Q: A phenylalanine on a strand, with arginines nearby, marks this site on a pyridoxamine 5'-phosphate oxidase family protein from Chloroflexota.

The target sequence is MIQLTDEMREALANALTDRLPVILAYVGPGGQPSISFRGTAQVYSDDQIAIWARNPEGGLGHALAVNPRIALLYRNPEKRLGWQFHGRARIVDDEAVRRTVYDNSPEPERGADPERKGKAMIVDVDRVIARGQTLMER

The starting minibinder, 71 residues long, is RNKMNMIFVLRNKKAPLYWGFLEIDEDGEPGLAIFLPKDYETVAEAIAAAKAEARRQGYDPADFKVYVSRS

Backbone model:
């Protein structure tokens, strides 16, 4: 069972301003892994993480339509926290979902998309790894 | 598609200082983040440092949008 914790919620909410942005890995064209830093990762539900995707019609959106599998990596050495999240992601255009994810994104990231041109990326979390071991899984 | 390179300048949570990072567009995604090596006393100093770092990395600073955090 996946049950994302309050500790994870607080850690992800502060990740950008702690200078510890989450790393996203996804499967690009031809099976090519792509890695990027994401400042808007947030716990969305008991078993979902969200990201604000500023360019939802770009390479990420196309890649997820082909292979929705992704990984997210968070590490905070000072607090001795570290998680790798495995899951399946989709771009969501629902207005209530978009509003929630945008409003819960850090202020600098909202400033990068002031017209709300983006969409929510919702990750259904399948597995969480901590300290080299599975902490929880679906 | 136009590149969307960004410079971000943020307030330090614990001191009257500013820090920042570059966000480099790769195929329409924020593919790389480059954090400045120290904090600065003013927004202007942090922006200048970010632009200098962009030049060192081989980018044209004129291609970056600058966002200064309001919080």
């Amino acid at each position: 069972m996946i049950q994302l914790t309050d500790e994870m919620r607080e850690a992800l909410a502060n990740a950008l301003t702690d200078r510890l942005p989450v790393i996203l890995a996804y499967v690009g064209p031809g099976g090519q892994p792509s890695i990027s830093f994401r400042g808007t990762a947030q716990v969305y539900s008991d078993d979902q993480i969200a990201i604000w995707a500023r360019n939802p019609e770009g390479g990420l959106g196309h890649a997820l339509a082909v292979n929705p599998r992704i990984a997210l990596l968070y590490r905070n050495p000072e607090k001795r926290l570290g998680w790798q999240f495995h899951g399946r992601a989709r771009i969501v255009d629902d207005e209530a979902v978009r509003r929630t994810v945008y409003d819960n994104s850090p202020e600098p990231e909202r400033g990068a998309d002031p017209e709300r041109k983006g969409k929510a990326m919702i990750v259904d979390v399948d597995r969480v790894i901590a300290r080299g071991q599975t902490l929880m899984e679906r | 598609r136009n590149k969307m390179n960004m410079i971000f300048v943020l307030r330090n949570k614990k001191a009257p200082l500013y820090w920042g990072f570059l966000e480099i567009d790769e195929d329409g995604e924020p593919g790389l983040a480059i954090f400045l090596p120290k904090d600065y006393e003013t927004v202007a100093e942090a922006i200048a440092a970010a632009k200098a770092e962009a030049r060192r990395q081989g980018y044209d600073p004129a291609d970056f949008k600058v966002y200064v955090s309001r919080s």

What kind of evidence is there?

A: Every structure and outcome here is a computed prediction, not a laboratory measurement. Substituted residues are always the binder's, and the partners they touch are the target's.

Q: The first trial makes L10Y, E29Y and F35L. Leu10 rests on Pro108, Glu29 pairs with Arg38 and contacts Leu60, and Phe35 covers Arg19 and Pro21. Does this improve binding?

A: No, predicted binding is far worse. Tyr10 adds Leu16 and Tyr29 lies against Tyr26 and Gly59, but the Arg38 salt bridge goes and Leu35 finds no steady partner. Either loss could be responsible.

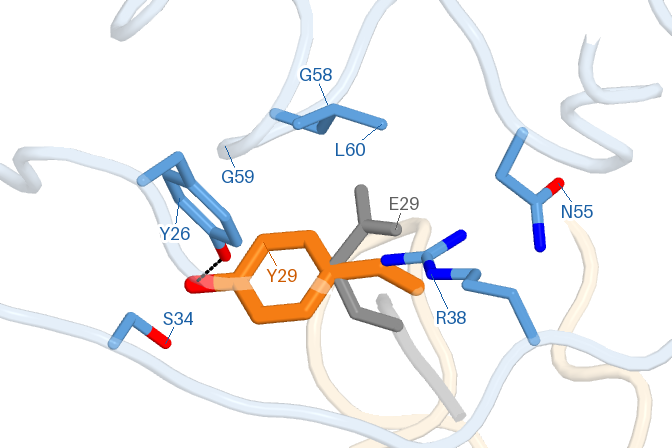
E29Y near target Tyr26, Arg38 and Leu60, with the old side chain gray, the new one orange and target residues blue. These views use one predicted model apiece and draw its polar contacts as dashes; the text counts only contacts that most of the models share.

Q: Trp19 lies on Thr17 and Arg19, Tyr67 on Glu107, Pro108 and Gly111, and both Tyr67 and Ser69 hydrogen-bond to Glu107. Could you help me understand how W19Q, Y67L and S69H affect recognition?

A: Modelled recognition suffers. Gln19 bonds to the Thr17 backbone, Leu67 shifts to Ala112, and His69 leans on Glu107 and Pro108. Losing aromatic surface and hydrogen bonds to Glu107 probably outweighs these contacts.

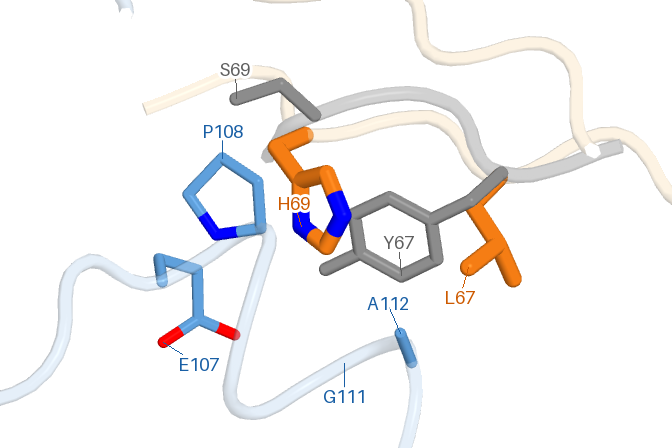
Y67L and S69H beside target Glu107, Pro108, Gly111 and Ala112.

Q: Does W19L alone, replacing the ring over Thr17 and Arg19, sacrifice binding strength?

A: Yes, predicted strength falls. Leu19 keeps Thr17 but loses Arg19, suggesting that a flat ring suits the arginine better than a branched chain does.

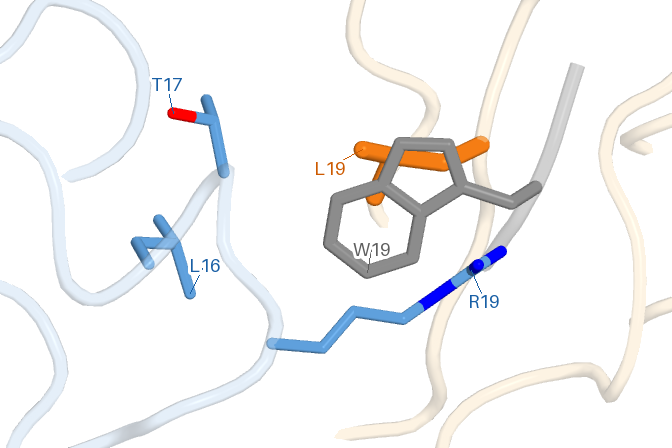
W19L with target Leu16, Thr17 and Arg19.

Q: Glu23 pairs with Arg54 but sits near the like-charged Glu109, Pro30 touches Arg38, and Tyr67 bonds to Glu107. Up, down or flat: how do E23G, P30W and Y67F affect binding?

A: Up, in the prediction, and this becomes the working design. Trp30 packs against Phe37, Arg54, Glu109 and Ala112, hydrogen-bonds to Glu109, and pairs its backbone with Phe37. Unlike proline, it has a backbone NH to offer. Gly23 removes the likely repulsion while binder Asp25 takes over Arg54, and Phe67 keeps its packing without the hydroxyl. No single substitution can claim the gain.

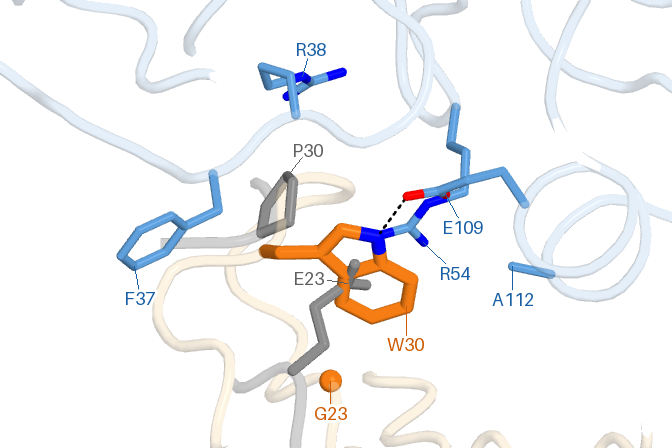
P30W and E23G near target Phe37, Arg54, Glu109 and Ala112.

Q: Trp19 still covers Thr17 and Arg19. Does W19F improve binding?

A: Yes, predicted binding improves, and Phe19 is carried forward. It keeps both partners, so the contacts don't explain the gain, though a smaller ring may fit more comfortably.

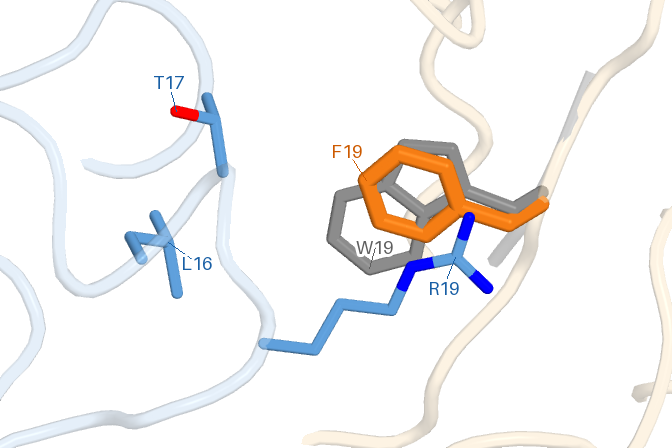
W19F with target Leu16, Thr17 and Arg19.

Q: Phe8 and Leu10 press on Pro108, and Ser69 bonds to Glu107. What do F8Y, L10I and S69L do to recognition?

A: Predicted recognition suffers badly, with no reliable placement of the binder. Leucine cannot replace serine's hydrogen bond, and the other changes may disturb the fit around Pro108, but the cause is unresolved.

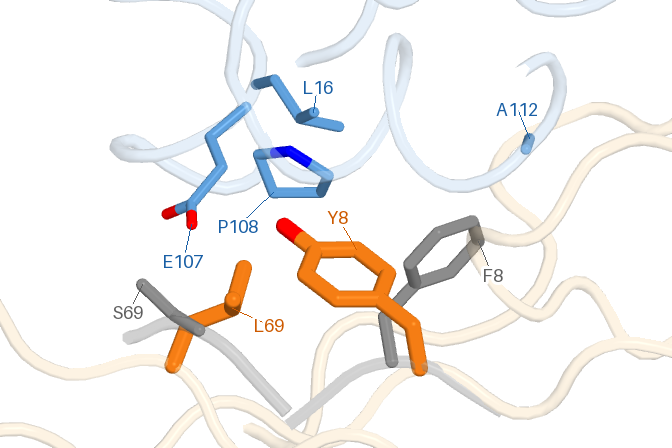
S69L and F8Y, overlaid on the working design's pose, near target Glu107 and Pro108.

Q: Arg1 touches Asn55 near Arg54, Phe19 covers Thr17 and Arg19, and Trp30 sits among Phe37, Arg54, Glu109 and Ala112. Do R1M, F19Y and W30S sacrifice strength?

A: Yes, a great deal of predicted strength. Met1 has no steady contact, Tyr19 bonds to the Thr17 backbone, and Ser30 only grazes the target. Losing the large indole ring is a plausible cause, though not an isolated one.

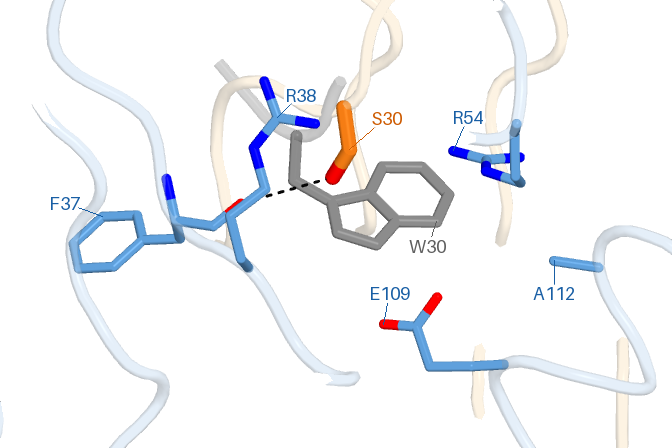
W30S among target Phe37, Arg54, Glu109 and Ala112.

Q: Met6 rests on Ala112, Trp30 spans Phe37 to Glu109, and Leu32 brushes Phe37. Up, down or flat for M6N, W30Q and L32M?

A: Sharply down, as computed. Met32 packs against Phe37, while Asn6 hardly reaches the target. Gln30 keeps the Glu109 hydrogen bond but loses the packing and backbone pairing, so that bond alone seems insufficient.

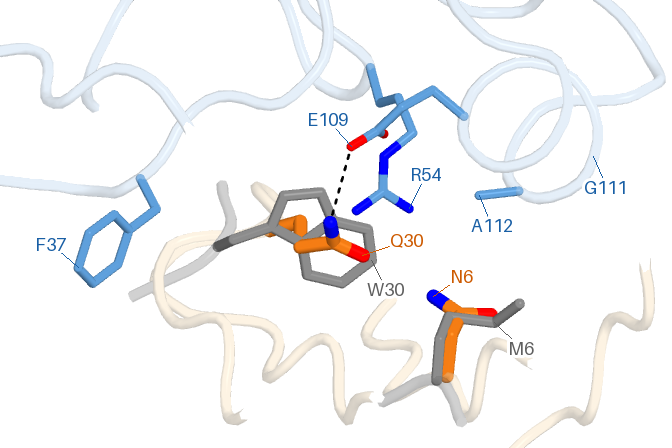
W30Q and M6N near target Phe37, Arg54, Glu109 and Ala112.

Q: Met6 touches Ala112, Phe21 touches Leu16, and the backbone of Gly28 bonds to Arg54. Do M6K, F21M and G28M improve binding?

A: No, the prediction is far worse and gives no dependable arrangement. The loop may need glycine's flexibility, or the nonpolar contacts may be weakened; these cannot be separated.

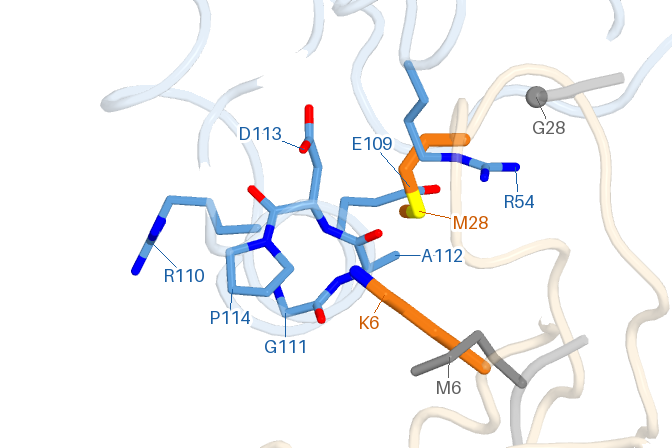
G28M and M6K, overlaid on the working design's pose, near target Arg54 and Ala112.

Q: Phe21 lies against Leu16, while Asn5 and Ala46 have no steady partners. I wonder how N5D, F21Y and A46V affect recognition.

A: Predicted recognition improves, and all three enter the working design. Tyr21 still meets Leu16, Asp5 and Val46 remain out of steady contact, and binder Ser71 gains hydrogen bonds to Glu107. The benefit may be indirect, and its source is unclear.

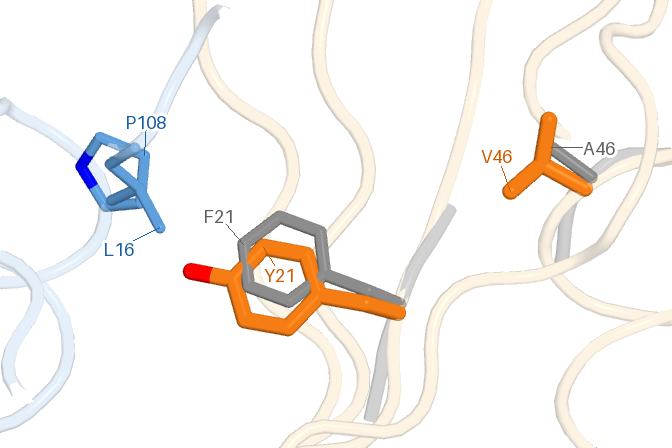
F21Y and A46V, shown with target Leu16 and Pro108.

Q: Asn12 only skims Arg19. Does N12R sacrifice strength?

A: Yes, predicted strength drops steeply. Arg12 bonds to the Thr17 backbone but brings positive charge beside Arg19, and binder Lys13 loses its bonds to Thr17 and Asp18. Repulsion and a disturbed loop are likely reasons.

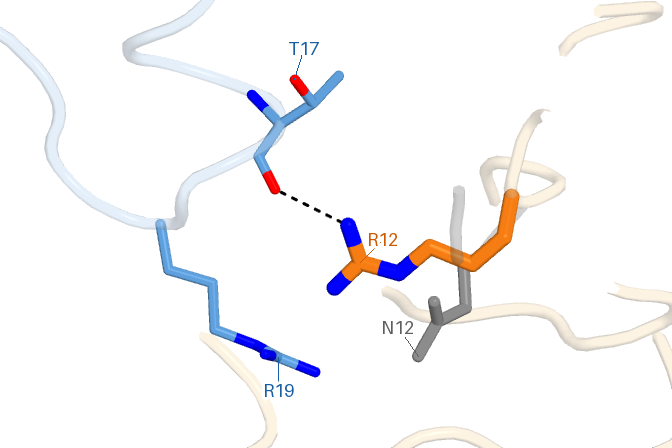
N12R beside target Thr17 and Arg19.

Q: Phe8 contacts Pro108, Asp39 pairs with Arg19, and Phe67 covers Glu107, Pro108 and Gly111. Up, down or flat for F8N, D39G and F67Y?

A: Far down, with no trustworthy predicted complex. Tyr67 was compatible with the starting interface, so suspicion falls more on the lost ring at 8 or the lost charge at 39.

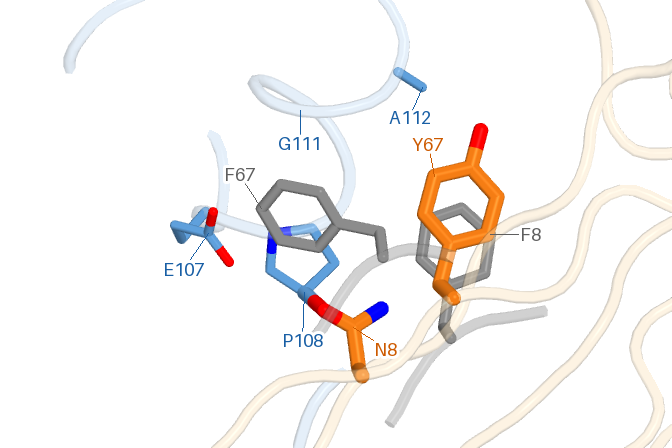
F67Y and F8N near target Glu107, Pro108, Gly111 and Ala112.

Q: Phe35 lies across Arg19 and Pro21. Does F35E improve binding?

A: No, modelled binding is much worse. Glu35 forms a salt bridge with Arg19 but gives up Pro21, and binder Ser71 lets go of Glu107. This patch apparently values a broad nonpolar face over another charge pair.

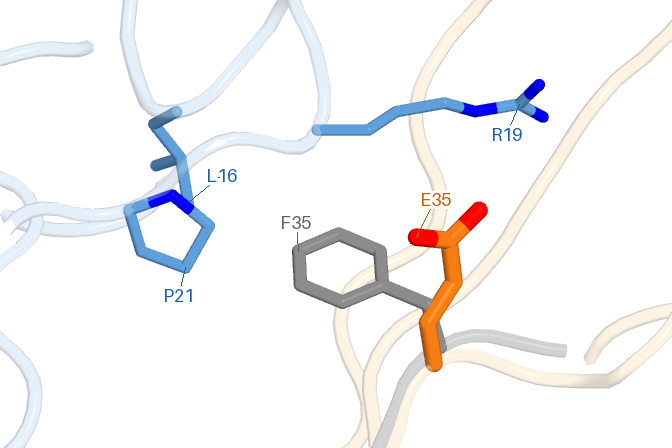
F35E with target Leu16, Arg19 and Pro21.

Q: Leu32 grazes Phe37, Ala33 packs against it, and Ser71 bonds to Glu107. Can you explain the effect of L32M, A33L and S71Y on recognition?

A: Recognition is predicted to suffer greatly. Met32 changes little, Leu33 adds Pro21, and Tyr71 loses Glu107. With binder Arg1 and Lys13 also losing contacts, the extra bulk may be shifting the binder.

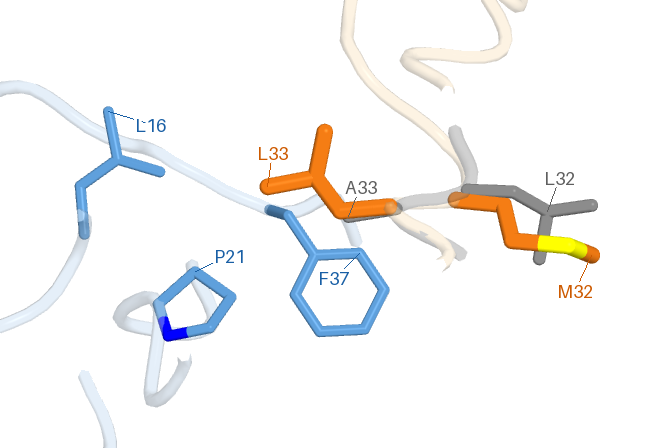
A33L and L32M near target Leu16, Pro21 and Phe37.

Q: Glu29 now hydrogen-bonds to Tyr26 and Ser36 and pairs with Arg38. Does E29N sacrifice strength?

A: Yes, severely in the prediction, which no longer settles on a position for the binder. Asparagine is shorter and uncharged, so it probably cannot sustain that network. Tyrosine here also lacked the salt bridge.

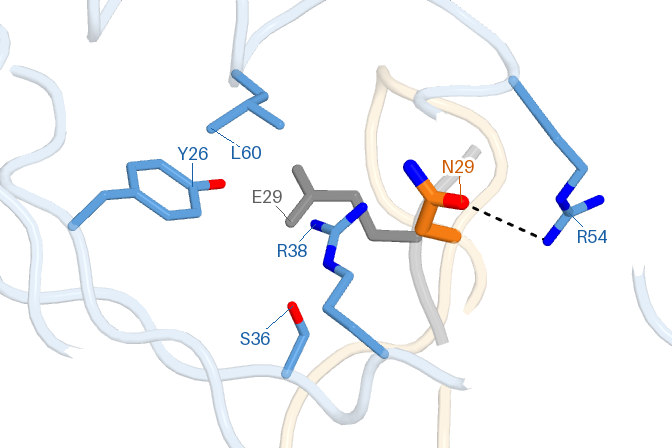
E29N near target Tyr26, Ser36 and Arg38.

Q: Met4 makes only slight contact with Ala112. Up, down or flat for M4A?

A: Steeply down, and the computed placement becomes uncertain. So slight a contact doesn't explain this; methionine may support the binder's own structure.

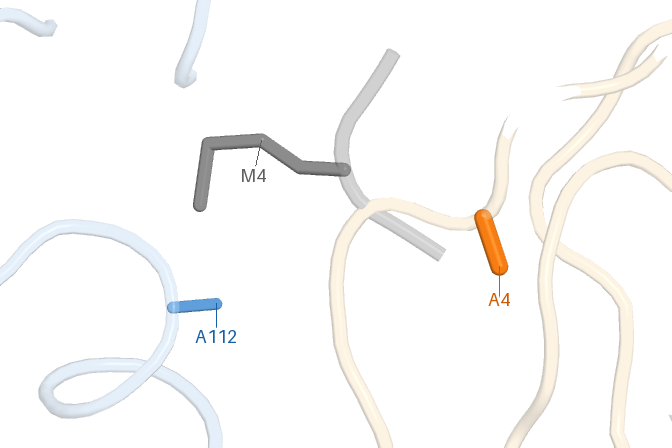
M4A, overlaid on the working design's pose, near target Ala112.

Q: Gly23 has no steady partner, Trp30 reaches Phe37, Arg54, Glu109 and Ala112, and Phe67 covers Glu107, Pro108 and Gly111. Do G23T, W30D and F67H improve binding?

A: No, expected binding is far worse. Thr23 stays out of steady contact, and His67 bonds to Glu107 but leaves Pro108. Asp30 keeps the backbone pairing and takes Arg54 as a partner, yet sits near Glu109 and loses the packing. Polar contacts again seem a poor exchange for nonpolar surface.

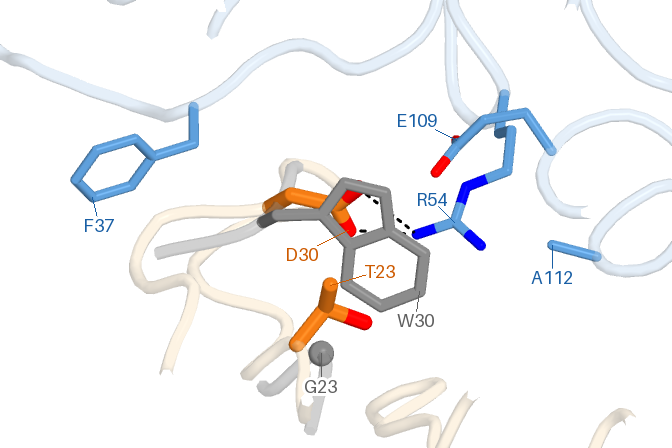
W30D and G23T near target Phe37, Arg54, Glu109 and Ala112.

Q: Which design comes out best overall?

A: The one from the tenth trial, carrying N5D, W19F, F21Y, E23G, P30W, A46V and Y67F. Its predicted binding is far better than the start's, and its interface is modelled with confidence.

Its sequence is RNKMDMIFVLRNKKAPLYFGYLGIDEDGEWGLAIFLPKDYETVAEVIAAAKAEARRQGYDPADFKVFVSRS

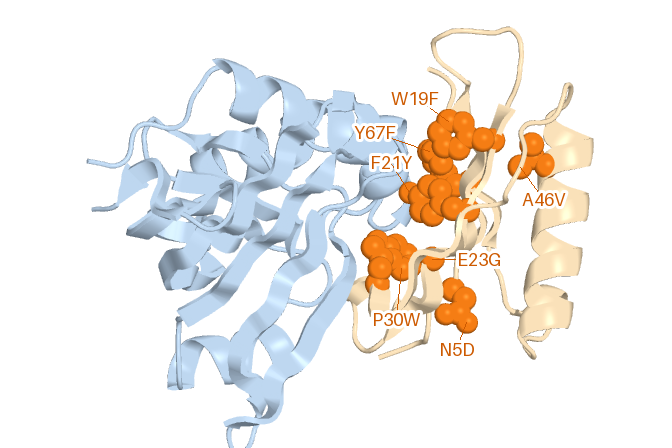
The final complex, with the target pale blue, the binder pale orange and side chains that differ from the start as orange spheres.

Q: What does this target want from a binder?

A: The predictions favor aromatic packing supported by well-placed polar groups. On the binder, that means phenylalanine at 19 over Thr17 and Arg19, phenylalanine at 35 over Arg19 and Pro21, and glutamate at 29 for Tyr26, Ser36 and Arg38. Single substitutions support each of those.

Grouped substitutions point to tryptophan at 30 between Phe37 and Glu109, rings at 8 and 67 against Pro108, a ring at 21 against Leu16, and serines at 69 and 71 for Glu107. The best design also pairs its Lys13, Asp25 and Asp39 with the target's Asp18, Arg54 and Arg19, respectively.

The predictions disfavor trading those rings for aliphatic or small polar side chains, even when a salt bridge results, as well as placing arginine at 12 beside the target's Arg19, or trimming binder Met4 just because it hardly touches the target.